Q: The target is 2'-5' RNA ligase from Actinomycetes: MTADAPRTRSHWWPRPGWHPGRDVYTWHITFDDAPELHRLAEQYQTQLRPLSGLNLVPIEWLHLTVQGVGFADEVSDDALHAVTASVQKSVRTLGAFPATFDAPVIFDEAIVLPPTPVEPFQDLLTAIRSGIADALGPDSVQTGPEQARGFRPHVSLAYSSGEHDSAPYRQALDAADAEPATVQISAPALIRQERLLAPEWLYRWTTEARAPLAA

The starting minibinder is: MSEEVREEFEIYLKLAKKLYRGEAKPETIEEFFKAREKLNELGESEKAMKLILKVWEKVGKGNYDVEIDVEKL

A model of the two together, with the target as the first chain:
Amino acid sequence: MTADAPRTRSHWWPRPGWHPGRDVYTWHITFDDAPELHRLAEQYQTQLRPLSGLNLVPIEWLHLTVQGVGFADEVSDDALHAVTASVQKSVRTLGAFPATFDAPVIFDEAIVLPPTPVEPFQDLLTAIRSGIADALGPDSVQTGPEQARGFRPHVSLAYSSGEHDSAPYRQALDAADAEPATVQISAPALIRQERLLAPEWLYRWTTEARAPLAA
Amino acid sequence: MSEEVREEFEIYLKLAKKLYRGEAKPETIEEFFKAREKLNELGESEKAMKLILKVWEKVGKGNYDVEIDVEKL
Repeated sequence: MTADAPRTRSHWWPRPGWHPGRDVYTWHITFDDAPELHRLAEQYQTQLRPLSGLNLVPIEWLHLTVQGVGFADEVSDDALHAVTASVQKSVRTLGAFPATFDAPVIFDEAIVLPPTPVEPFQDLLTAIRSGIADALGPDSVQTGPEQARGFRPHVSLAYSSGEHDSAPYRQALDAADAEPATVQISAPALIRQERLLAPEWLYRWTTEARAPLAA
Repeated sequence: MSEEVREEFEIYLKLAKKLYRGEAKPETIEEFFKAREKLNELGESEKAMKLILKVWEKVGKGNYDVEIDVEKL
């Protein structure tokens, strides 16, 4: 069980090298056809909506980040195609798997739904990293600040926009009458991600490719 | 603003500049969050966010030689 952060801080801090307009290629799980997860997210977001200090994630932009590739201005079309083919080959050794989302956790920068079980997501991370390394070399596999905490797969319901006590958020979440959601994880997406500041305060993307797992 | 507050904002701005230029060393990131927390302790959380938004606005317009008057936050 992961304890809630007692206070939040803004999710919107300077990521190294990023600035407005500098898109990133990354491997995500997207939830285009996940109605149980959409319902679960909406149930919690309804309780959070009256509270300040949060940027709610629109249903169409729910995602679970697996592994970044690089800034779009640093990844050539040939490199992108090589990564795509290599990751597609690498993940075929993994079966599609169910994941259950249930109780939210308050991270210091976001309110999130972690999946269970975690182990298939760890296997997916390893396979995607192997595919990137095979295509672009081992030094190309990026590690970010989240890696210092270990891999924590999650779907964000809301990003924190400032410093607030988390107890009111926990009280709102506990008031939700929410049911667990199960999603079949079957085809990670390579996406070109836009990080939008004011007024949107969200991530959105276009999908470049998918890497289907074994049926 | 007090001299203590001004000095903390200058440290914070310097660290923000390093991050947006791509310096990804874990110690730089740790120092950034320590500087941010010091501003929280001094009651300056709103101005600290305004400073970061101004940095991003300038960089997003291609102005990488960012100068911000911390007294006008």

All structures and binding effects here are predicted by computation, not measured in a laboratory.

What happens when the binder takes Phe32 to Leu, Met49 to His and Gly60 to Trp?

A: Computed binding goes down sharply, and the mutant has no reliable pose. In the starting binder, Phe32 on helix 2 rests against target Trp13 and Pro14, while Met49 and Gly60 on helix 3 only graze the target. Losing the aromatic ring may matter, but the three effects cannot be separated.

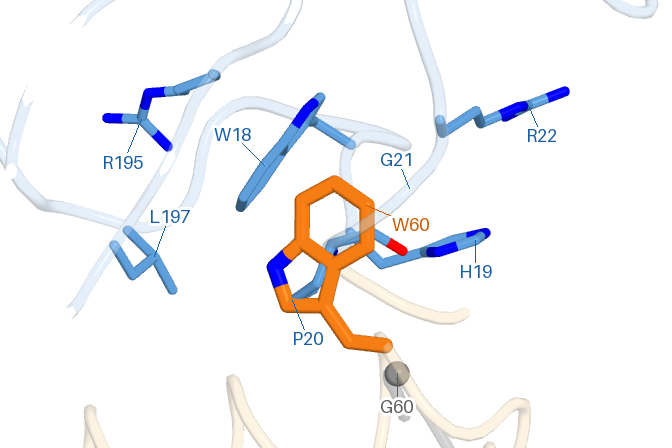
Gly60 to Trp is overlaid on the earlier pose near target His19, Pro20 and Leu197, with the old side chain gray, the new one orange and target residues blue. Throughout, dashed lines are the polar contacts of just the one model drawn; the text follows the consensus of the predictions, so the two can differ.

Q: What about Leu19 to Gly, Ile52 to Ser and Leu53 to Pro?

A: This mutant is predicted to bind far more weakly, with no dependable placement. Binder Leu19 originally meets target Trp13 and Pro14, Ile52 meets Pro14, and Leu53 meets Trp201. The edits strip away nonpolar surface, and glycine and proline may also destabilize their helices.

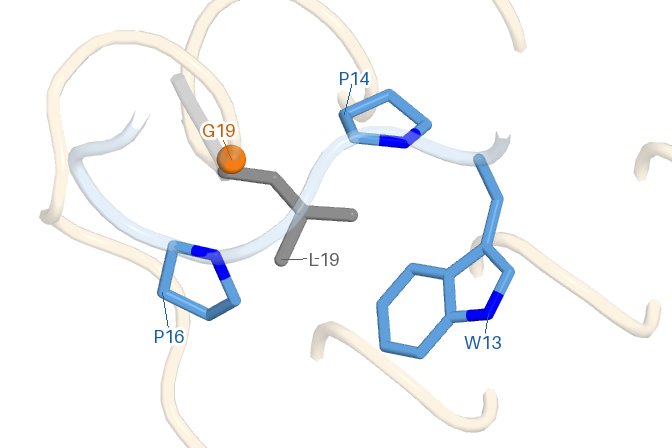
Leu19 to Gly is overlaid on the earlier pose beside target Trp13, Pro14 and Pro16.

Q: How does Ala24 to Leu fare alone?

A: It is predicted to be very harmful. Ala24 sits in a binder loop against target Pro16. No trustworthy pose emerges with leucine, which suggests that a space suited to a methyl group cannot take a larger side chain.

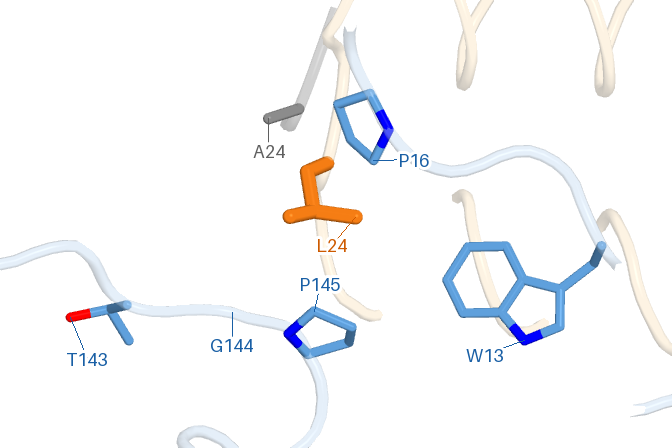
Ala24 to Leu is shown with target Trp13, Pro16 and Pro145.

Q: And Gly22 to Asn, Glu23 to Phe and Tyr64 to Gln?

A: Together they are predicted to impair binding severely. All three lie in binder loops, with Gly22 and Glu23 brushing target Pro16 and Tyr64 brushing target His19. Such light contacts do not explain the loss, and the mutant's own pose is uncertain.

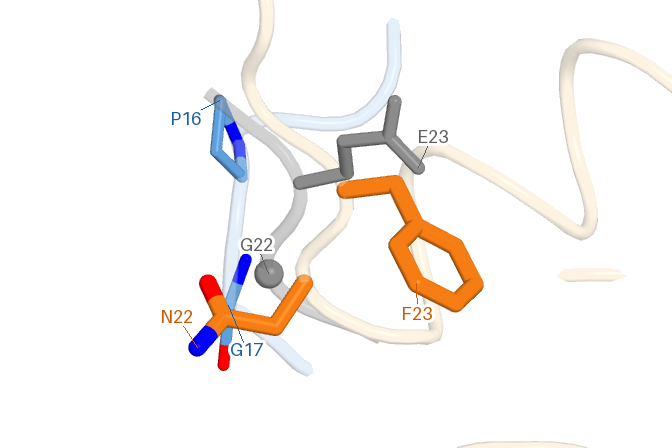
Gly22 to Asn and Glu23 to Phe appear beside target Pro16 and Gly17.

Q: What do Phe33 to Gln and Ser45 to Arg do?

A: The pair is predicted to be strongly deleterious, leaving no clear binding mode. Binder Phe33 lies against target Arg9 and Trp13, whereas Ser45 hardly reaches target Glu163. A polar amide may cover the tryptophan poorly, though the new arginine could also contribute.

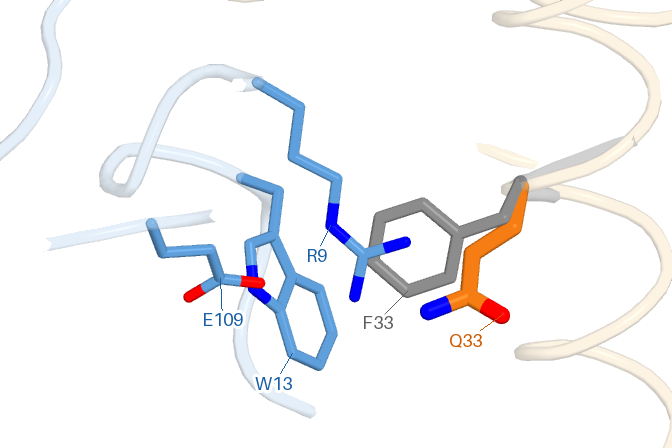
Phe33 to Gln is overlaid on the earlier pose near target Arg9, Trp13 and Glu109.

Q: What is the effect of Arg36 to Tyr?

A: Computed binding goes down steeply. Arg36, on the binder's second helix, forms a salt bridge with target Glu163. Neutral tyrosine cannot preserve that charge pairing, a plausible cause, although the mutant cannot be placed well enough to tell.

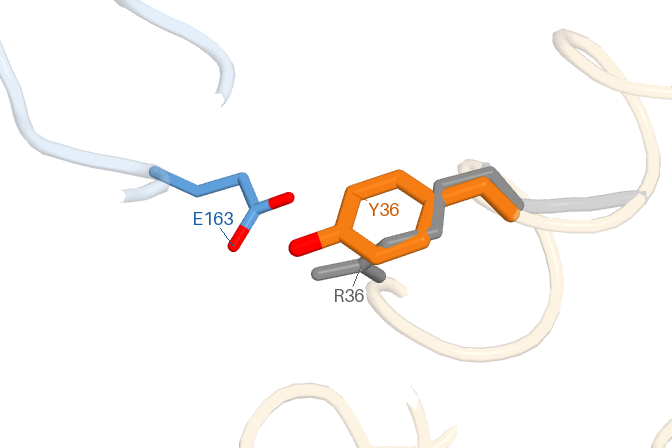
Arg36 to Tyr is overlaid on the earlier pose beside target Glu163.

Q: How about Ala16 to Pro, Phe33 to Ile and Tyr64 to Asp?

A: This set is predicted to be very harmful and yields no credible pose. Binder Ala16 only skims target Pro14, but proline there could distort helix 1. Isoleucine also removes the ring that meets target Arg9 and Trp13, and aspartate puts a charge near target His19. Any of these could be responsible.

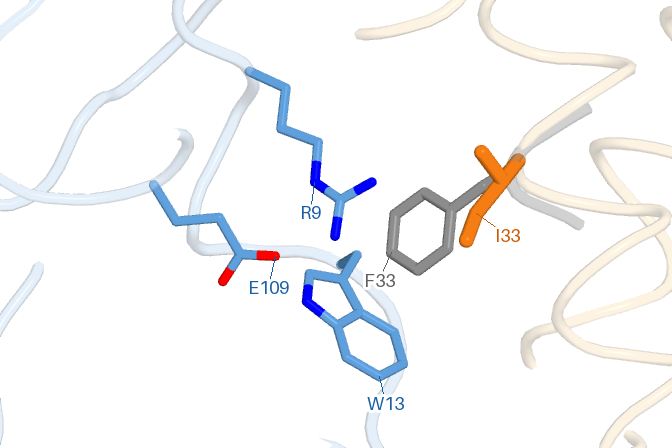
Phe33 to Ile is overlaid on the earlier pose near target Arg9, Trp13 and Glu109.

Q: What if Tyr20 to Phe accompanies Arg36 to Tyr?

A: The mutant is predicted to bind more weakly than the start, which is still the best design so far. Binder Phe20 settles against target Pro14, where Tyr20 only grazed Gly17 and Trp18. Binder Tyr36 replaces the salt bridge to target Glu163 with a hydrogen bond and packing. Meanwhile, binder Glu37 comes near that same negative charge, and Leu19 loses target Trp13. The drop is smaller than with Tyr36 alone, so Phe20 may partly compensate.

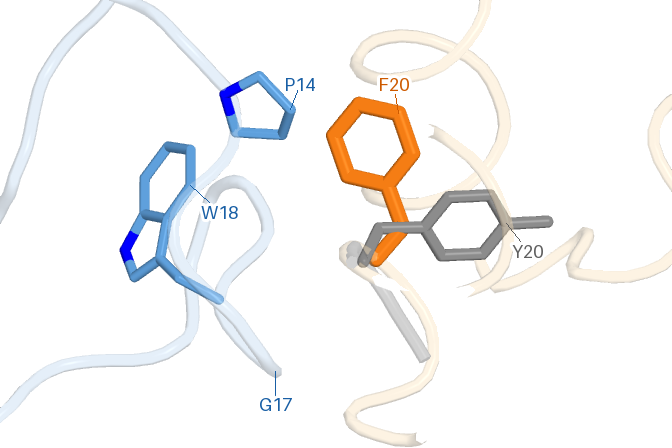
Tyr20 to Phe is shown with target Pro14, Gly17 and Trp18.

Q: And Gly60 to Ile?

A: That edit is predicted to impair binding. Binder Gly60 scarcely reaches target Pro20, while isoleucine presses against it. The added contact does not explain the decline, though bulk here might keep helix 3 from seating properly.

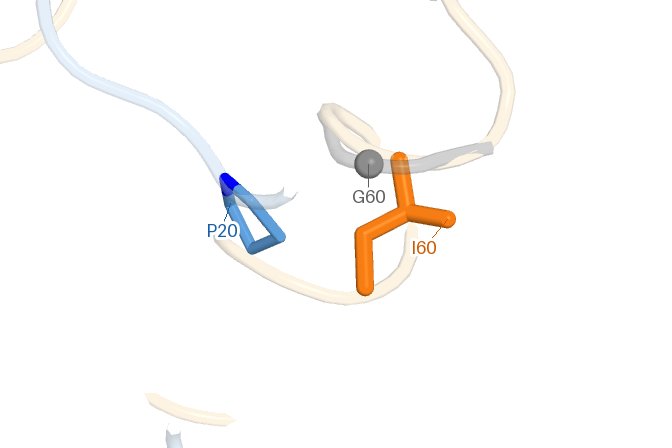
Gly60 to Ile appears next to target Pro20.

Q: What does Ala24 to Phe give?

A: Computed binding goes down a long way, with no settled pose. As with leucine, a large group replaces the small alanine facing target Pro16. Both results point to limited room beside this binder loop.

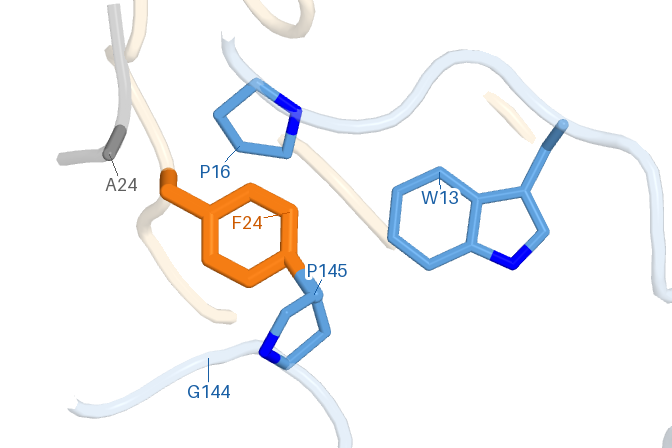
Ala24 to Phe is shown with target Trp13, Pro16 and Pro145.

Q: What about Ala16 to Thr with Lys58 to Glu?

A: The pair is predicted to be beneficial, and this mutant becomes the best design so far. Binder Thr16 skims target Pro14 just as alanine does, and neither residue at binder position 58 holds a lasting target contact. Binder Leu19 even loses its contact with target Trp13. The contacts do not account for the gain, and both edits carry forward with neither singled out.

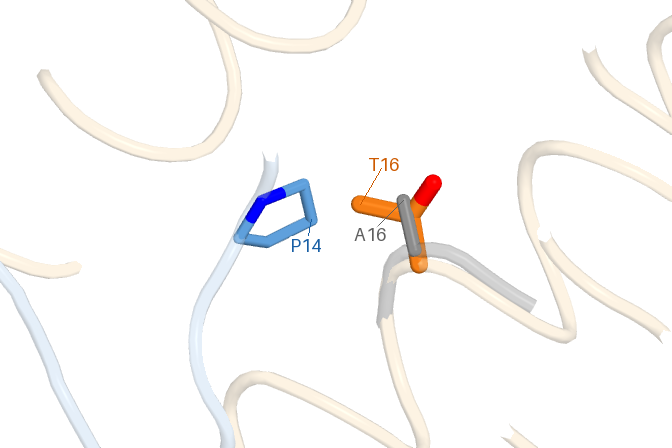
Ala16 to Thr appears beside target Pro14.

Q: On that background, what do Leu19 to Val, Glu23 to Gln and Phe32 to Gln do?

A: They are predicted to be highly deleterious, and the pose becomes uncertain. Binder Leu19 and Phe32 both cover target Pro14, with Phe32 also meeting Trp13, while Glu23 only brushes target Pro16. Shortening the leucine and making position 32 polar probably weakens this nonpolar patch, though no edit is isolated.

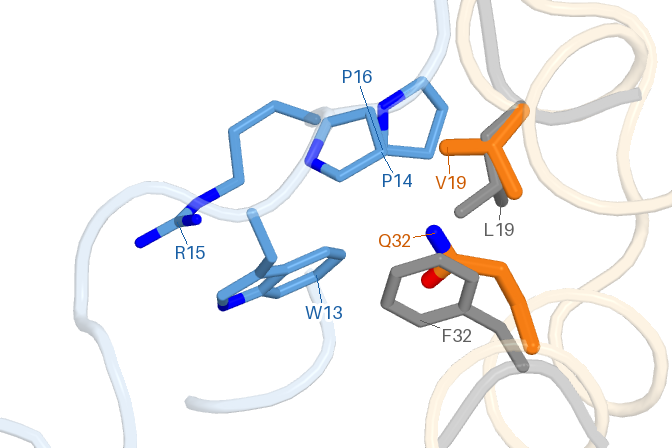
Leu19 to Val and Phe32 to Gln are overlaid on the earlier pose near target Trp13, Pro14 and Pro16.

Q: How does Thr16 to Met fare?

A: It is predicted to improve binding, giving a new best design so far. Methionine itself still only grazes target Pro14, and the changes lie elsewhere. Binder Tyr20 gains target Pro14, Leu53 gains target Leu197, and Trp56 trades target Trp12, Trp13 and Pro14 for Arg195. The longer side chain may act indirectly, by shifting how the helices sit.

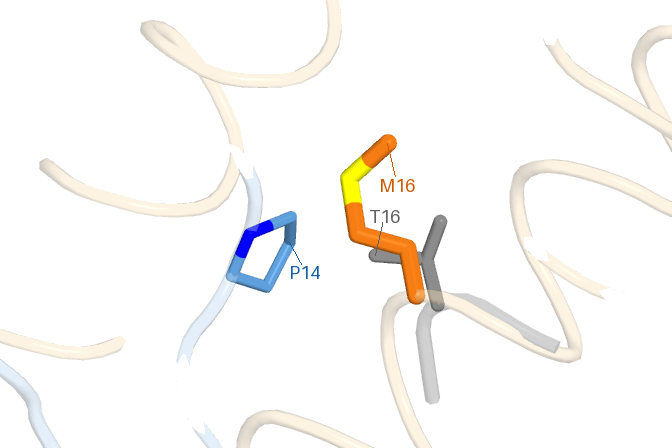
Thr16 to Met is shown next to target Pro14.

Q: What follows from Leu19 to Met, Ile29 to Phe and Phe32 to Ile?

A: This mutant is predicted to bind much more weakly and lacks a reliable placement. Beforehand, binder Leu19 contacts target Pro14, Ile29 contacts target Trp13 and Pro145, and Phe32 spans Trp13 and Pro14. All the replacements are nonpolar, so shape probably matters here as well as hydrophobicity.

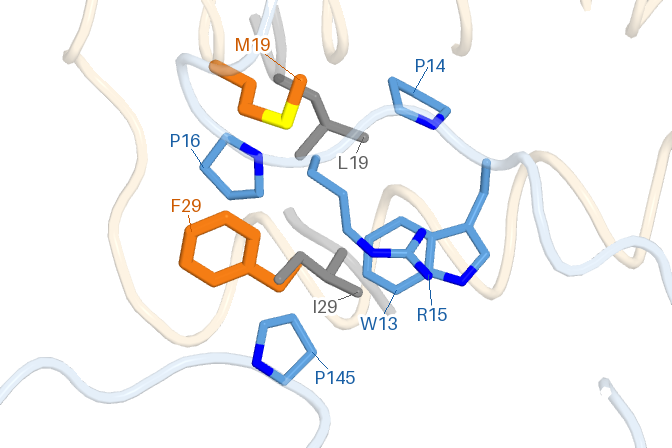
Leu19 to Met and Ile29 to Phe appear with target Trp13, Pro14, Pro16 and Pro145.

Q: And Tyr20 to Ile, Glu23 to Met and Phe33 to Tyr?

A: Computed binding goes down greatly, with no convincing pose. Binder Tyr20 rests on target Pro14 and Phe33 on target Arg9 and Trp13, while Glu23 is peripheral. Removing one ring or adding a hydroxyl to the other could disturb the fit, but their shares are unknown.

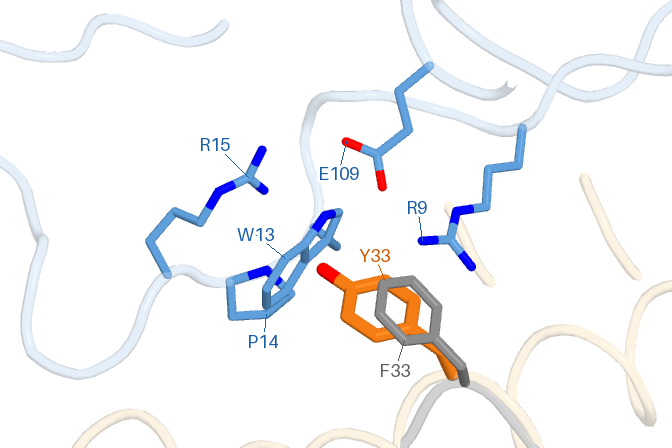
Phe33 to Tyr is overlaid on the earlier pose near target Arg9, Trp13 and Glu109.

Q: What does Tyr64 to Phe do by itself?

A: It is predicted to be very harmful. In the best design so far, binder Tyr64 both lies against target His19 and hydrogen bonds to it. Phenylalanine keeps the packing but lacks the hydroxyl for that bond. Elsewhere, binder Tyr20, Met49 and Leu53 lose target Pro14, Trp201 and Leu197, respectively, while binder Met16 and Trp56 gain contact with Pro14. The hydrogen bond may therefore help position the wider interface.

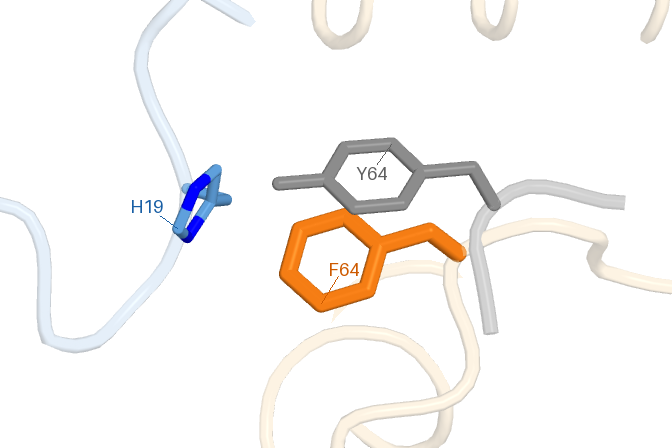
Tyr64 to Phe is shown beside target His19.

Q: What about Met16 to Thr, Glu41 to Lys and Leu53 to Val?

A: Computed binding goes up, and all three edits are kept. Binder Val53 retains target Ala198 and Trp201 but gives up Leu197. Thr16 still only skims target Pro14, and binder position 41 has no stable target contact before or after. Binder Tyr20 gains target Trp18, while Ile29 loses target Pro145 and Phe33 loses target Arg9. Binder Arg36 exchanges its salt bridge for a hydrogen bond to the backbone of target Ser10, near the likewise positive Arg9.

Since threonine alone ranks below methionine at position 16, the gain probably involves Lys41, Val53 or both.

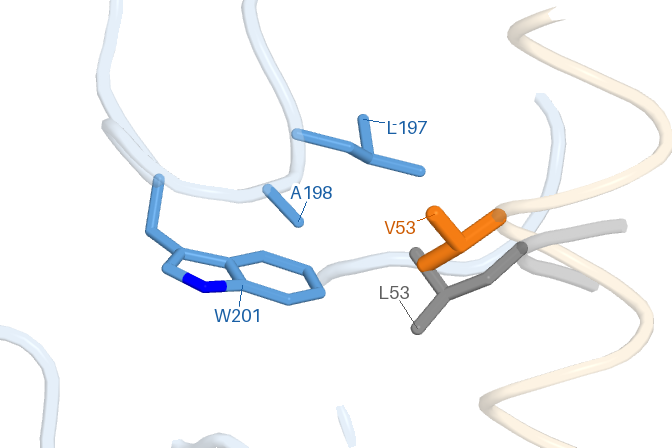
Leu53 to Val appears with target Leu197, Ala198 and Trp201.

Q: Which design ranks highest overall?

A: That last mutant does, and it is predicted to bind far more tightly than the start. It carries Ala16 to Thr, Glu41 to Lys, Leu53 to Val and Lys58 to Glu, and its interface is modelled with confidence.

Its sequence is: MSEEVREEFEIYLKLTKKLYRGEAKPETIEEFFKAREKLNKLGESEKAMKLIVKVWEEVGKGNYDVEIDVEKL

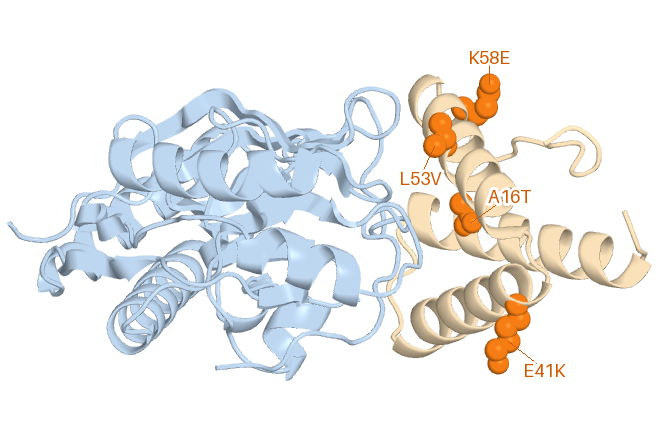
The whole final complex shows the target in pale blue and the binder in pale orange, with side chains that differ from the start as orange spheres.

Q: What does this target want from a binder?

A: The predictions favor a closely fitted nonpolar surface along the target loop from Trp13 to Pro20. Binder Leu19, Tyr20, Ile29, Phe32, Phe33 and Ile52 cover target Trp13 and Pro14, and the Leu19 backbone hydrogen bonds to that of target Gly17. These aromatic and aliphatic shapes seem worth keeping, though the evidence comes from combined edits. On helix 3, hydrophobic Met49, Val53 and Trp56 meet the target stretch from Leu196 to Trp201, and Val59 meets target His19.

Single edits give the clearest preferences: a small alanine at binder position 24, glycine over isoleucine at 60, and tyrosine at 64 to hydrogen bond with target His19. Arginine is favored over tyrosine at 36, although its salt bridge appears dispensable. The predicted gains come from edits that leave the main side chains on target Trp13 and Pro14 in place. The predictions argue against bulk at 24 or 60, loss of the Tyr64 hydroxyl and, less certainly, prolines within helices or polar replacements in the nonpolar patch.